The target here is bL21, a protein of the large subunit of the bacterial ribosome, and the sequence modelled may be one domain of it. The binder is a nanobody, a small single-domain antibody that makes contact through its three variable loops (CDR1, CDR2 and CDR3) and, in this case, part of its framework too. Every structure and every outcome described below was computed; nothing was measured in a laboratory.

Target sequence: MSYAIIETGGKQYRVEVGRFYDVELLEAEPDSKLTIDKVLFANLDGDISIGQPIVDNASVEVTVLRHLKAKKVIVYKMRPKKKTRRKNGHRQPLSRIMVEAINLSGKAA

Starting nanobody: EVQLVESGGGVVQPGGSLRLSCVASRIFGEDNFMAWYRQTPGNQRDWLATITYEGKRFYADSVKGRFTVSRDNAKNTVYLQMNSLRPEDTALYYCRDDPYDYWGQGTLVTVSS

Residues are numbered sequentially along each chain, so the nanobody numbers do not follow a standard antibody scheme. The target site is mostly a face of strands, with Gly18, Arg19, Phe20, Asp31, Thr63, Leu65, Arg66, Arg96, Met98 and Glu100, bordered by loop residues Met1, Ser2, Glu16, Val17 and Asp45. It mixes greasy patches with charges of both signs. In the starting model, the nanobody's CDR1 and CDR2 covered the greasy strands, its CDR3 sat over Arg19 and Phe20, and framework residues Gln44 and Trp47 reached the edge around Met1, Val17 and Gly18. Each candidate below was compared with the incumbent, the best design so far.

The first candidate carried aspartate 31 to glutamate, in CDR1. The aspartate formed salt bridges with the target's Arg66 and Arg96. The calculation saw no real difference in predicted binding, and the incumbent stayed. Glutamate kept both salt bridges, which probably explains the tie: the negative charge was preserved on a slightly longer side chain.

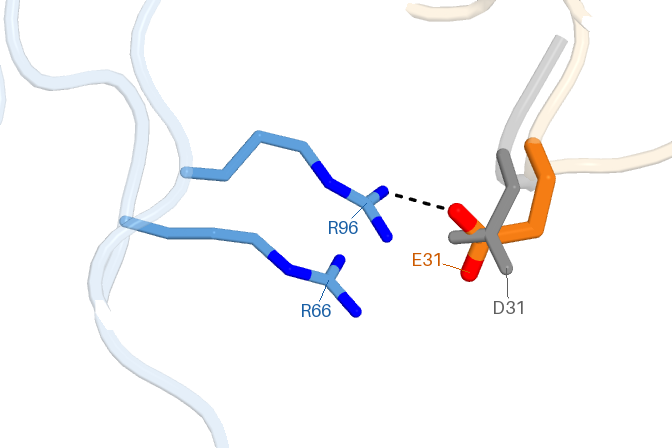
Close-up of aspartate 31 to glutamate, with the old side chain in gray, the new one in orange and the target's Arg66 and Arg96 in blue. Only one of the repeated predictions is pictured each time, with dashes for its possible hydrogen bonds; some don't hold up in repeat predictions, and the text doesn't count them.

Next came phenylalanine 58 to valine, in CDR2. The phenylalanine lay against the target's Thr63, Leu65, Met98 and Glu100. This candidate was a far poorer predicted binder, and the incumbent was kept. The model gave no reliable placement for the mutant, so there are no new contacts to read. A likely reason is that valine is too small to cover the surface the aromatic ring had covered.

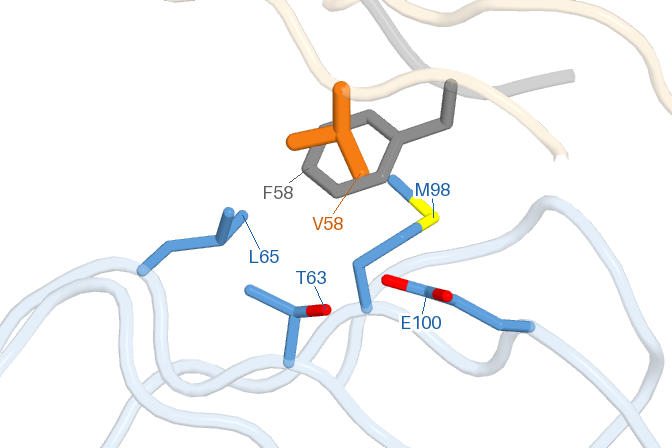
Close-up of phenylalanine 58 to valine, with the target's Thr63, Leu65, Met98 and Glu100.

The third candidate changed phenylalanine 33 to tyrosine, in CDR1. The original ring rested on the target's Phe20, Leu65 and Met98. The predicted effect was neutral, and the incumbent stood. Tyrosine still touched Phe20 and Leu65 but exchanged Met98 for the target's Arg96. The added hydroxyl seems to have been tolerated without bringing a benefit.

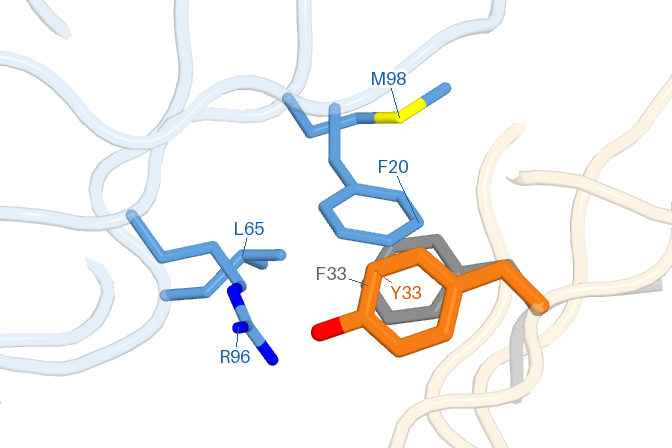
Close-up of phenylalanine 33 to tyrosine, with the target's Phe20, Leu65, Arg96 and Met98.

Position 58 came up again with phenylalanine to methionine, a long, flexible and still greasy side chain facing the same four target residues. It was strongly disfavored by the calculation and was dropped. Again the model could not place the complex dependably. Since methionine is both sizeable and hydrophobic, greasiness alone does not appear to be enough here; the flat aromatic ring may matter.

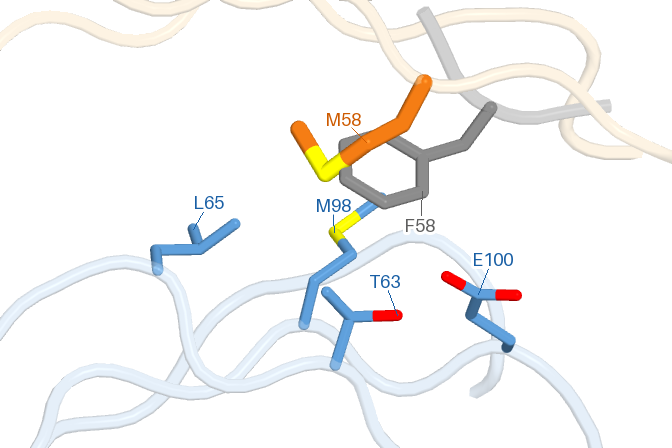
Close-up of phenylalanine 58 to methionine, with the target's Thr63, Leu65, Met98 and Glu100.

In CDR3, the binder's arginine 96 became aspartate. That arginine packed along the target's Arg19 despite the two like charges, so a negative residue might look like an obvious improvement. The prediction went heavily the other way, and the incumbent remained. With no trustworthy placement for the mutant, the contacts do not explain why.

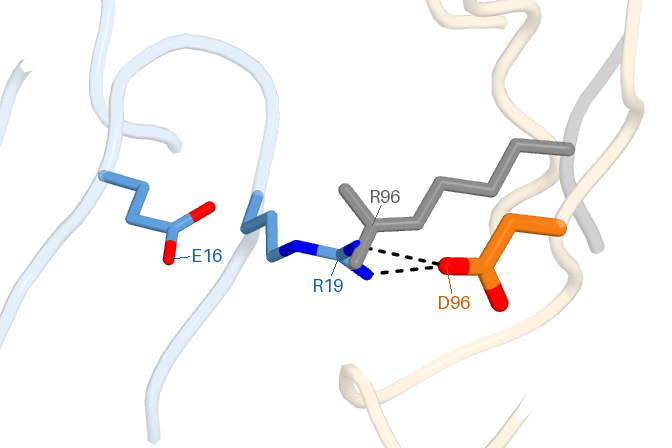
Close-up of the binder's arginine 96 to aspartate, with the target's Glu16 and Arg19.

Threonine 50 to leucine followed, in CDR2. The threonine side chain hydrogen-bonded to the backbone of the target's Gly18 and also touched Met98. The leucine candidate ranked lower in predicted binding and was not carried forward. It held on to Met98 but lost the hydrogen bond, which a purely hydrocarbon side chain cannot make, and that is the probable cost.

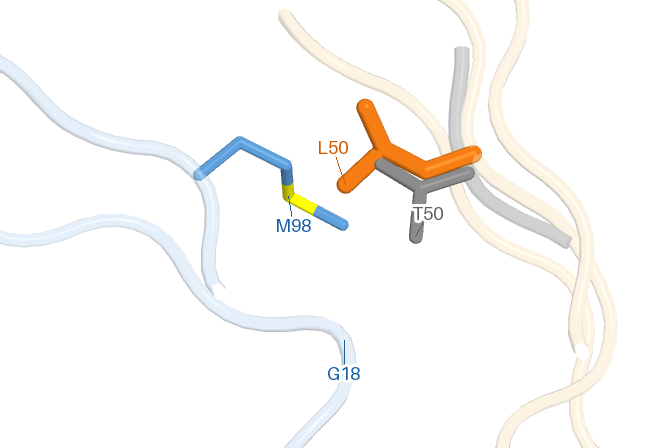
Close-up of threonine 50 to leucine, with the target's Gly18 and Met98.

The next mutation was aspartate 98 to serine, in CDR3. The aspartate formed a salt bridge with the target's Arg19 and packed on Phe20. Giving up that salt bridge nonetheless made a better predicted binder, and the serine version became the incumbent. Serine hydrogen-bonded to Arg19, while threonines 50 and 52 gained contact with Phe20 and lysine 56 with Leu65. Aspartate 31 lost its salt bridges in this model, and phenylalanine 33 lost Leu65. One possible reason for the gain is that a small neutral side chain suits the space beside aromatic Phe20 better than a charged one.

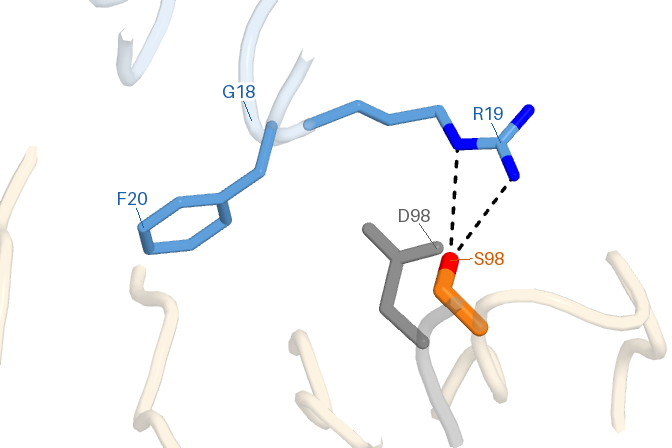
Close-up of aspartate 98 to serine, with the target's Gly18, Arg19 and Phe20.

On this new background, phenylalanine 58 was changed to threonine. The ring now touched the target's Phe20 as well as Thr63, Leu65 and Met98. Predicted binding weakened sharply, and the incumbent was retained. The mutant had no dependable modelled position; threonine is small and partly polar, so it probably could not replace the ring's greasy coverage.

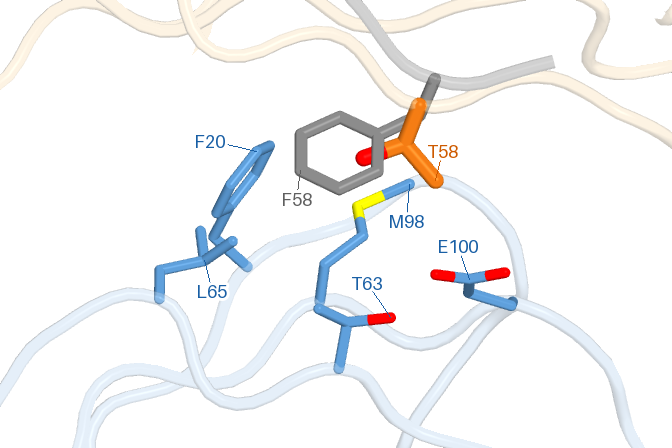
Close-up of phenylalanine 58 to threonine, with the target's Phe20, Thr63, Leu65, Met98 and Glu100.

Proline 99 to isoleucine came next, in CDR3. The proline made only slight contact with the target's Arg19. The two designs were predicted to bind about equally well, so the incumbent did not change. Isoleucine had no lasting contact of its own. Nearby, serine 98 swapped its side-chain hydrogen bond to Arg19 for one from its backbone, and tryptophan 103 reached Met1, a rearrangement with no clear net effect.

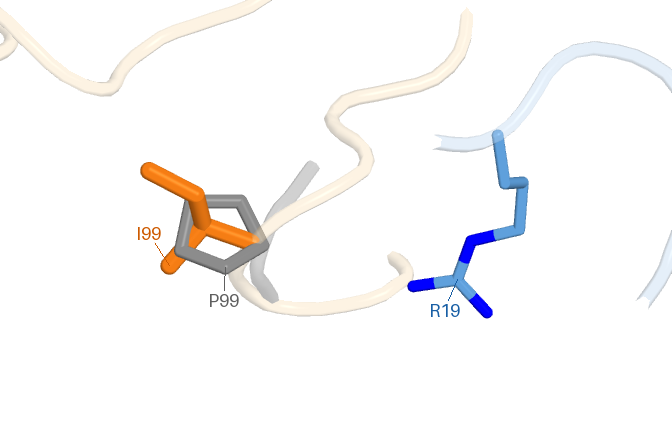
Close-up of proline 99 to isoleucine, with the target's Arg19.

Arginine 57 to lysine, in CDR2, altered a residue with no steady contact to the target. The calculation rated it level with the incumbent, which stayed in place. Lysine made no steady contact either, and it keeps the positive charge, so little change would be expected.

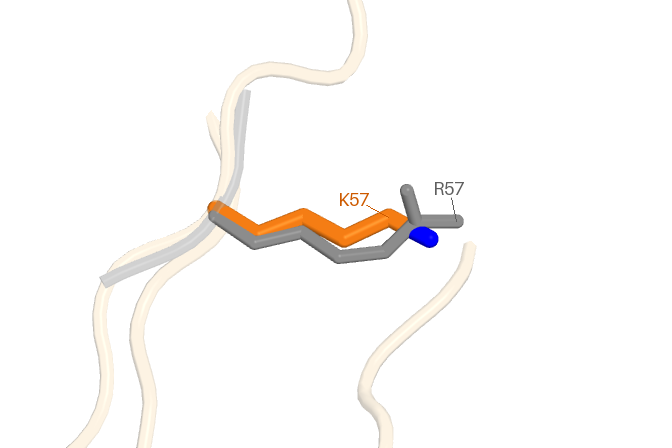
Close-up of arginine 57 to lysine, with no target residue near enough to be drawn.

Another candidate had aspartate 101 to asparagine, in CDR3. The aspartate packed on the target's Arg19 and formed a salt bridge with it. The predicted effect was negative, and the mutation was set aside. Asparagine only grazed Arg19, although proline 99 picked up a backbone hydrogen bond to the same residue. Asparagine is close to aspartate in size but uncharged, so the lost salt bridge is the likeliest reason.

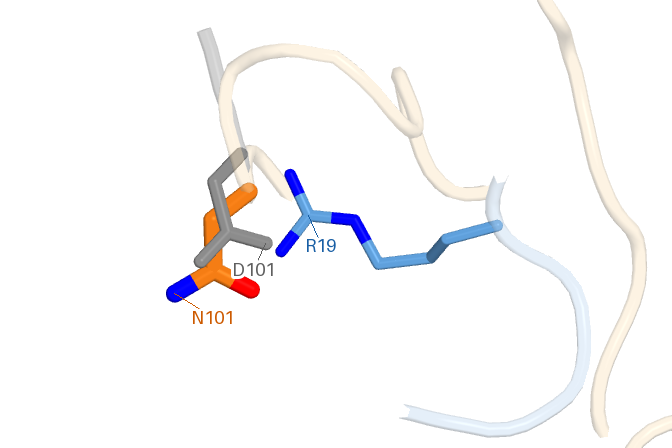
Close-up of aspartate 101 to asparagine, with the target's Arg19.

Phenylalanine 33 to glycine then removed a whole side chain from CDR1. In the incumbent, that ring lay against the target's Arg19 and Phe20. Even so, the calculation favored the change, and glycine 33 was carried forward. The new residue had only marginal contact with Phe20, and threonines 50 and 52 and lysine 56 lost the contacts they had gained with serine 98. The listed contacts therefore do not explain the improvement.

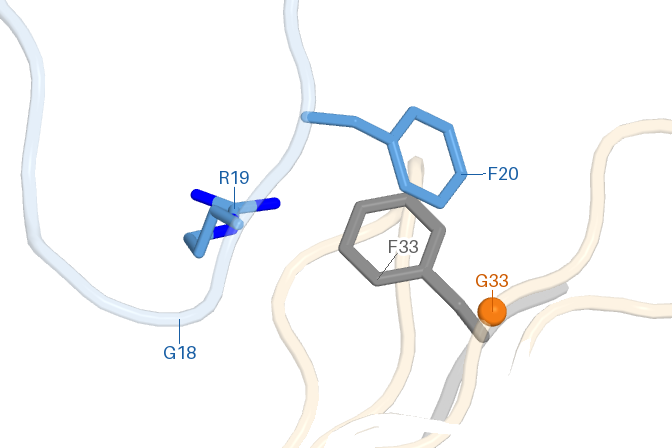
Close-up of phenylalanine 33 to glycine, with the target's Gly18, Arg19 and Phe20.

Aspartate 101 was tested again, this time to methionine. It still held its salt bridge to the target's Arg19. The candidate was predicted to bind less well than the incumbent, which was kept. Methionine made only light contact with Glu16 and Arg19, while the backbone of serine 98 gained a hydrogen bond to Arg19. As with asparagine, the missing negative charge offers a reasonable explanation.

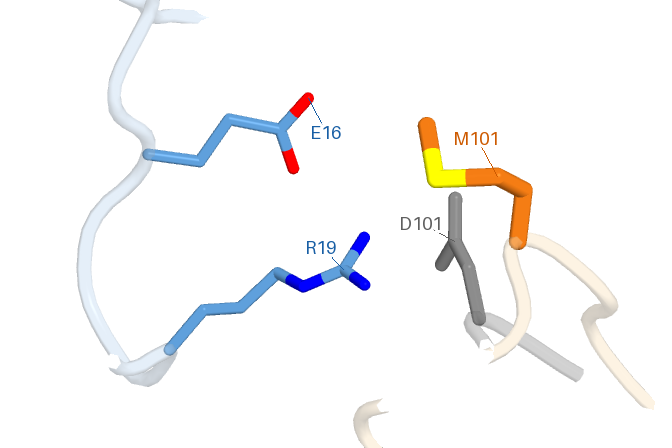
Close-up of aspartate 101 to methionine, with the target's Glu16 and Arg19.

Serine 98 to aspartate put the original residue back, now beside glycine 33. The serine hydrogen-bonded to the target's Arg19 and packed on Phe20. Computed binding fell by a large margin, and serine was retained. Aspartate regained a salt bridge with Arg19 and still touched Phe20, but tyrosine 37 lost its contacts with Met1 and the Val17 backbone. The result again fits the idea that a charge sits poorly beside Phe20, though the contacts alone do not account for so large a drop.

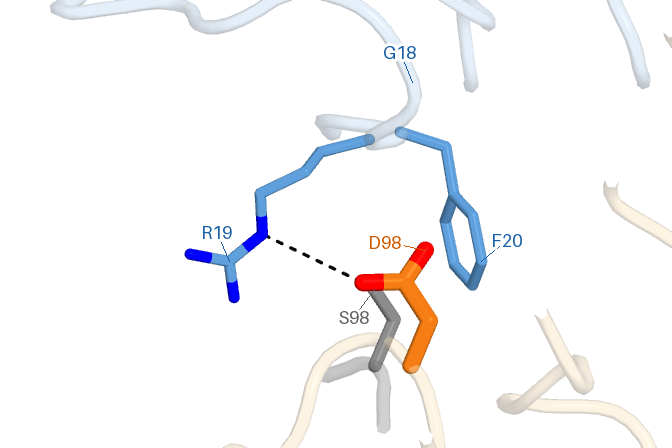
Close-up of serine 98 to aspartate, with the target's Gly18, Arg19 and Phe20.

The binder's arginine 96 to asparagine followed. By now this arginine formed a salt bridge with the target's Glu16 while still lying along Arg19. The asparagine candidate was a poorer predicted binder and went no further. It barely reached Arg19, and both tyrosine 37 and aspartate 101 lost contacts. Losing the positive charge that paired with Glu16 is the probable reason.

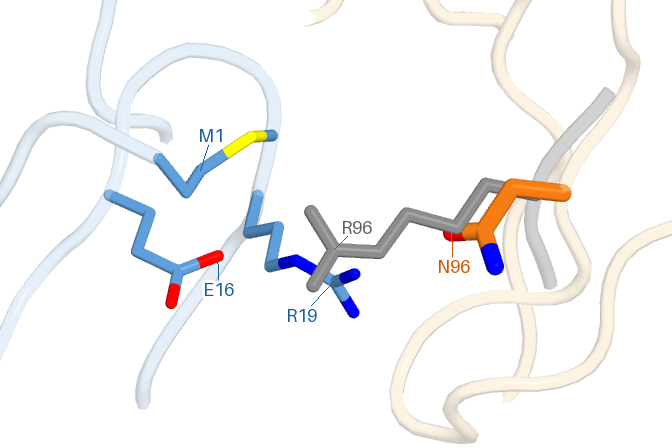
Close-up of the binder's arginine 96 to asparagine, with the target's Met1, Glu16 and Arg19.

Phenylalanine 58 to asparagine offered a polar replacement against the target's Thr63, Leu65, Met98 and Glu100. The calculation disfavored it strongly, leaving the incumbent unchanged. No reliable arrangement emerged for the mutant. A small polar side chain is presumably a poor match for a patch containing leucine and methionine.

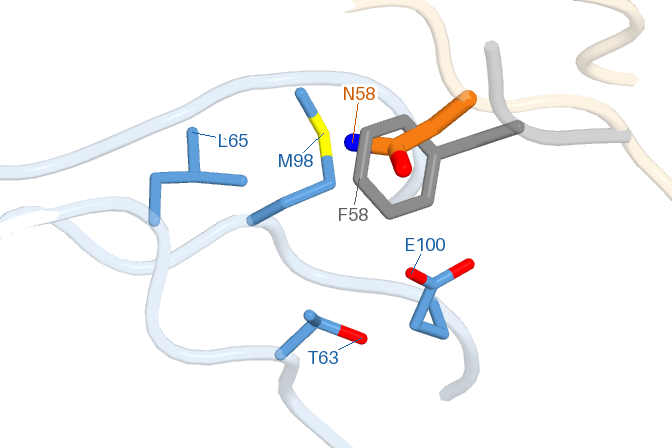
Close-up of phenylalanine 58 to asparagine, with the target's Thr63, Leu65, Met98 and Glu100.

Proline 99 to isoleucine was then repeated, now with glycine at position 33. The proline's backbone hydrogen-bonded to the target's Arg19. This time the mutation was predicted to strengthen binding, and it joined the incumbent. Isoleucine kept the backbone hydrogen bond and added packing on Phe20; threonine 50 also touched Phe20, and the backbone of serine 98 hydrogen-bonded to that of Phe20. Greasy contact with Phe20 is a plausible source of the gain, one that was absent in the earlier test.

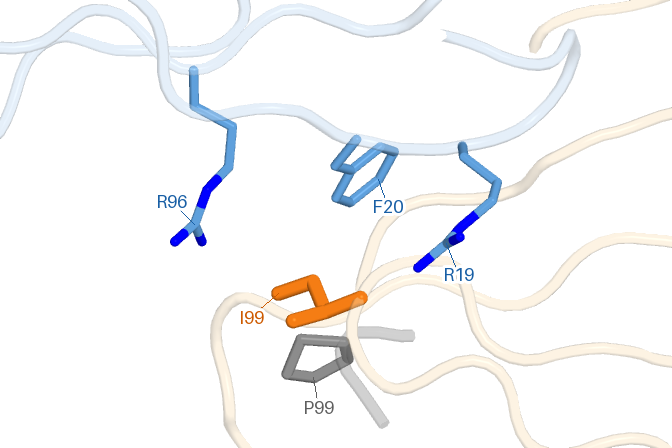
Close-up of proline 99 to isoleucine, with the target's Arg19, Phe20 and Arg96.

Alanine 35 to glycine, in CDR1, trimmed a side chain that had only slight contact with the target's Gly18. The outcome was a tie, and alanine stayed. Glycine had no steady contact, and so little was lost that a neutral prediction is unsurprising.

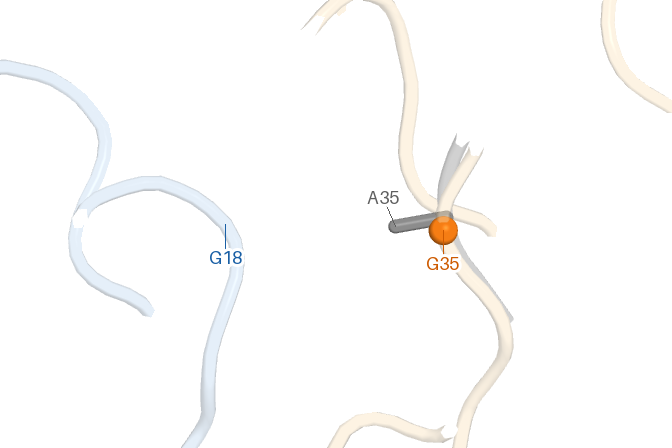
Close-up of alanine 35 to glycine, with the target's Gly18.

The binder's arginine 96 to aspartate was also tried again, on the improved background. The arginine still paired with Glu16 and lay along Arg19. Predicted binding was much weaker, and arginine was kept. Aspartate did form a salt bridge with Arg19, and the backbone of aspartate 97 added a hydrogen bond there, but the Glu16 salt bridge was gone and tyrosine 37 no longer packed on Met1. Placing a negative charge near Glu16 probably costs more than pairing with Arg19 returns.

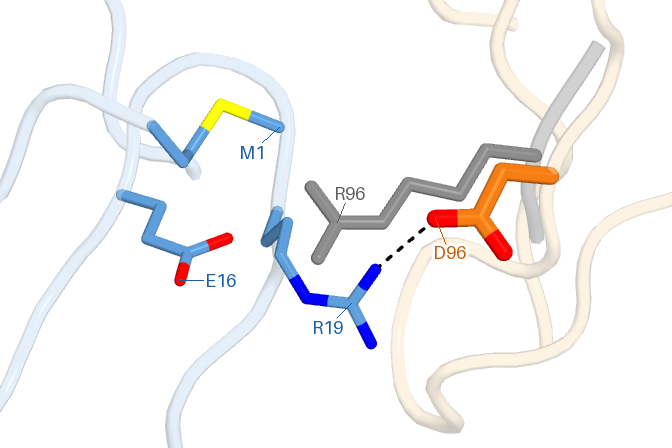
Close-up of the binder's arginine 96 to aspartate on the later background, with the target's Met1, Glu16 and Arg19.

The overall best design therefore carries three mutations: phenylalanine 33 to glycine, aspartate 98 to serine and proline 99 to isoleucine. It is a far better predicted binder than the starting nanobody, and its modelled interface is confident. Aspartate 31 again forms salt bridges with the target's Arg66 and Arg96.

Best design: EVQLVESGGGVVQPGGSLRLSCVASRIFGEDNGMAWYRQTPGNQRDWLATITYEGKRFYADSVKGRFTVSRDNAKNTVYLQMNSLRPEDTALYYCRDSIYDYWGQGTLVTVSS

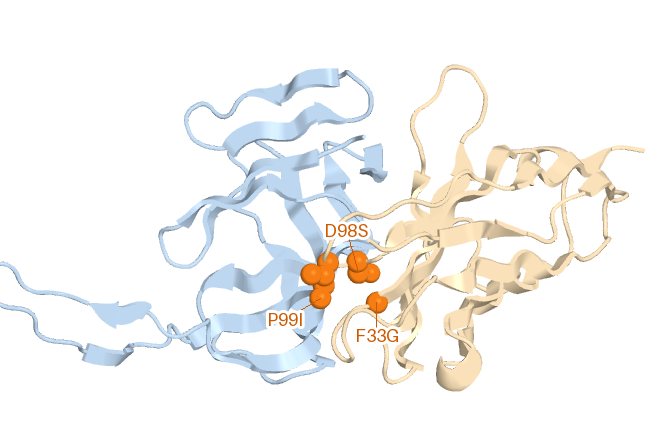
The whole final complex, with the target in pale blue, the binder in pale orange and the side chains that differ from the start shown as orange spheres.

What does this target want from a binder? The predictions most firmly favor phenylalanine at position 58, over the patch of Thr63, Leu65, Met98 and Glu100. Valine, methionine, threonine and asparagine all fared far worse, though no other aromatic residue was tried. Position 50 favors threonine, which can hydrogen-bond to the Gly18 backbone, over leucine.

Around Arg19, the placement of charge matters. Position 101 favors a negative aspartate, and position 96 a positive arginine that can pair with Glu16. Position 98 favors a small, neutral serine over aspartate, even though aspartate can form a salt bridge there. Adding negative charge wherever Arg19 is within reach is therefore something to avoid.

Position 99 favors isoleucine against Phe20, but only once glycine occupied position 33; with phenylalanine there, the change was neutral. Glycine 33 itself was favored for reasons the contacts leave open. At position 31, aspartate and glutamate were interchangeable, so a negative charge facing Arg66 and Arg96 seems suitable, although no neutral residue was tested. Lysine 56, which pairs with the target's Asp31, and framework residues tyrosine 37, glutamine 44 and tryptophan 47 also contribute modelled contacts, but they were never varied, so their importance remains an open question.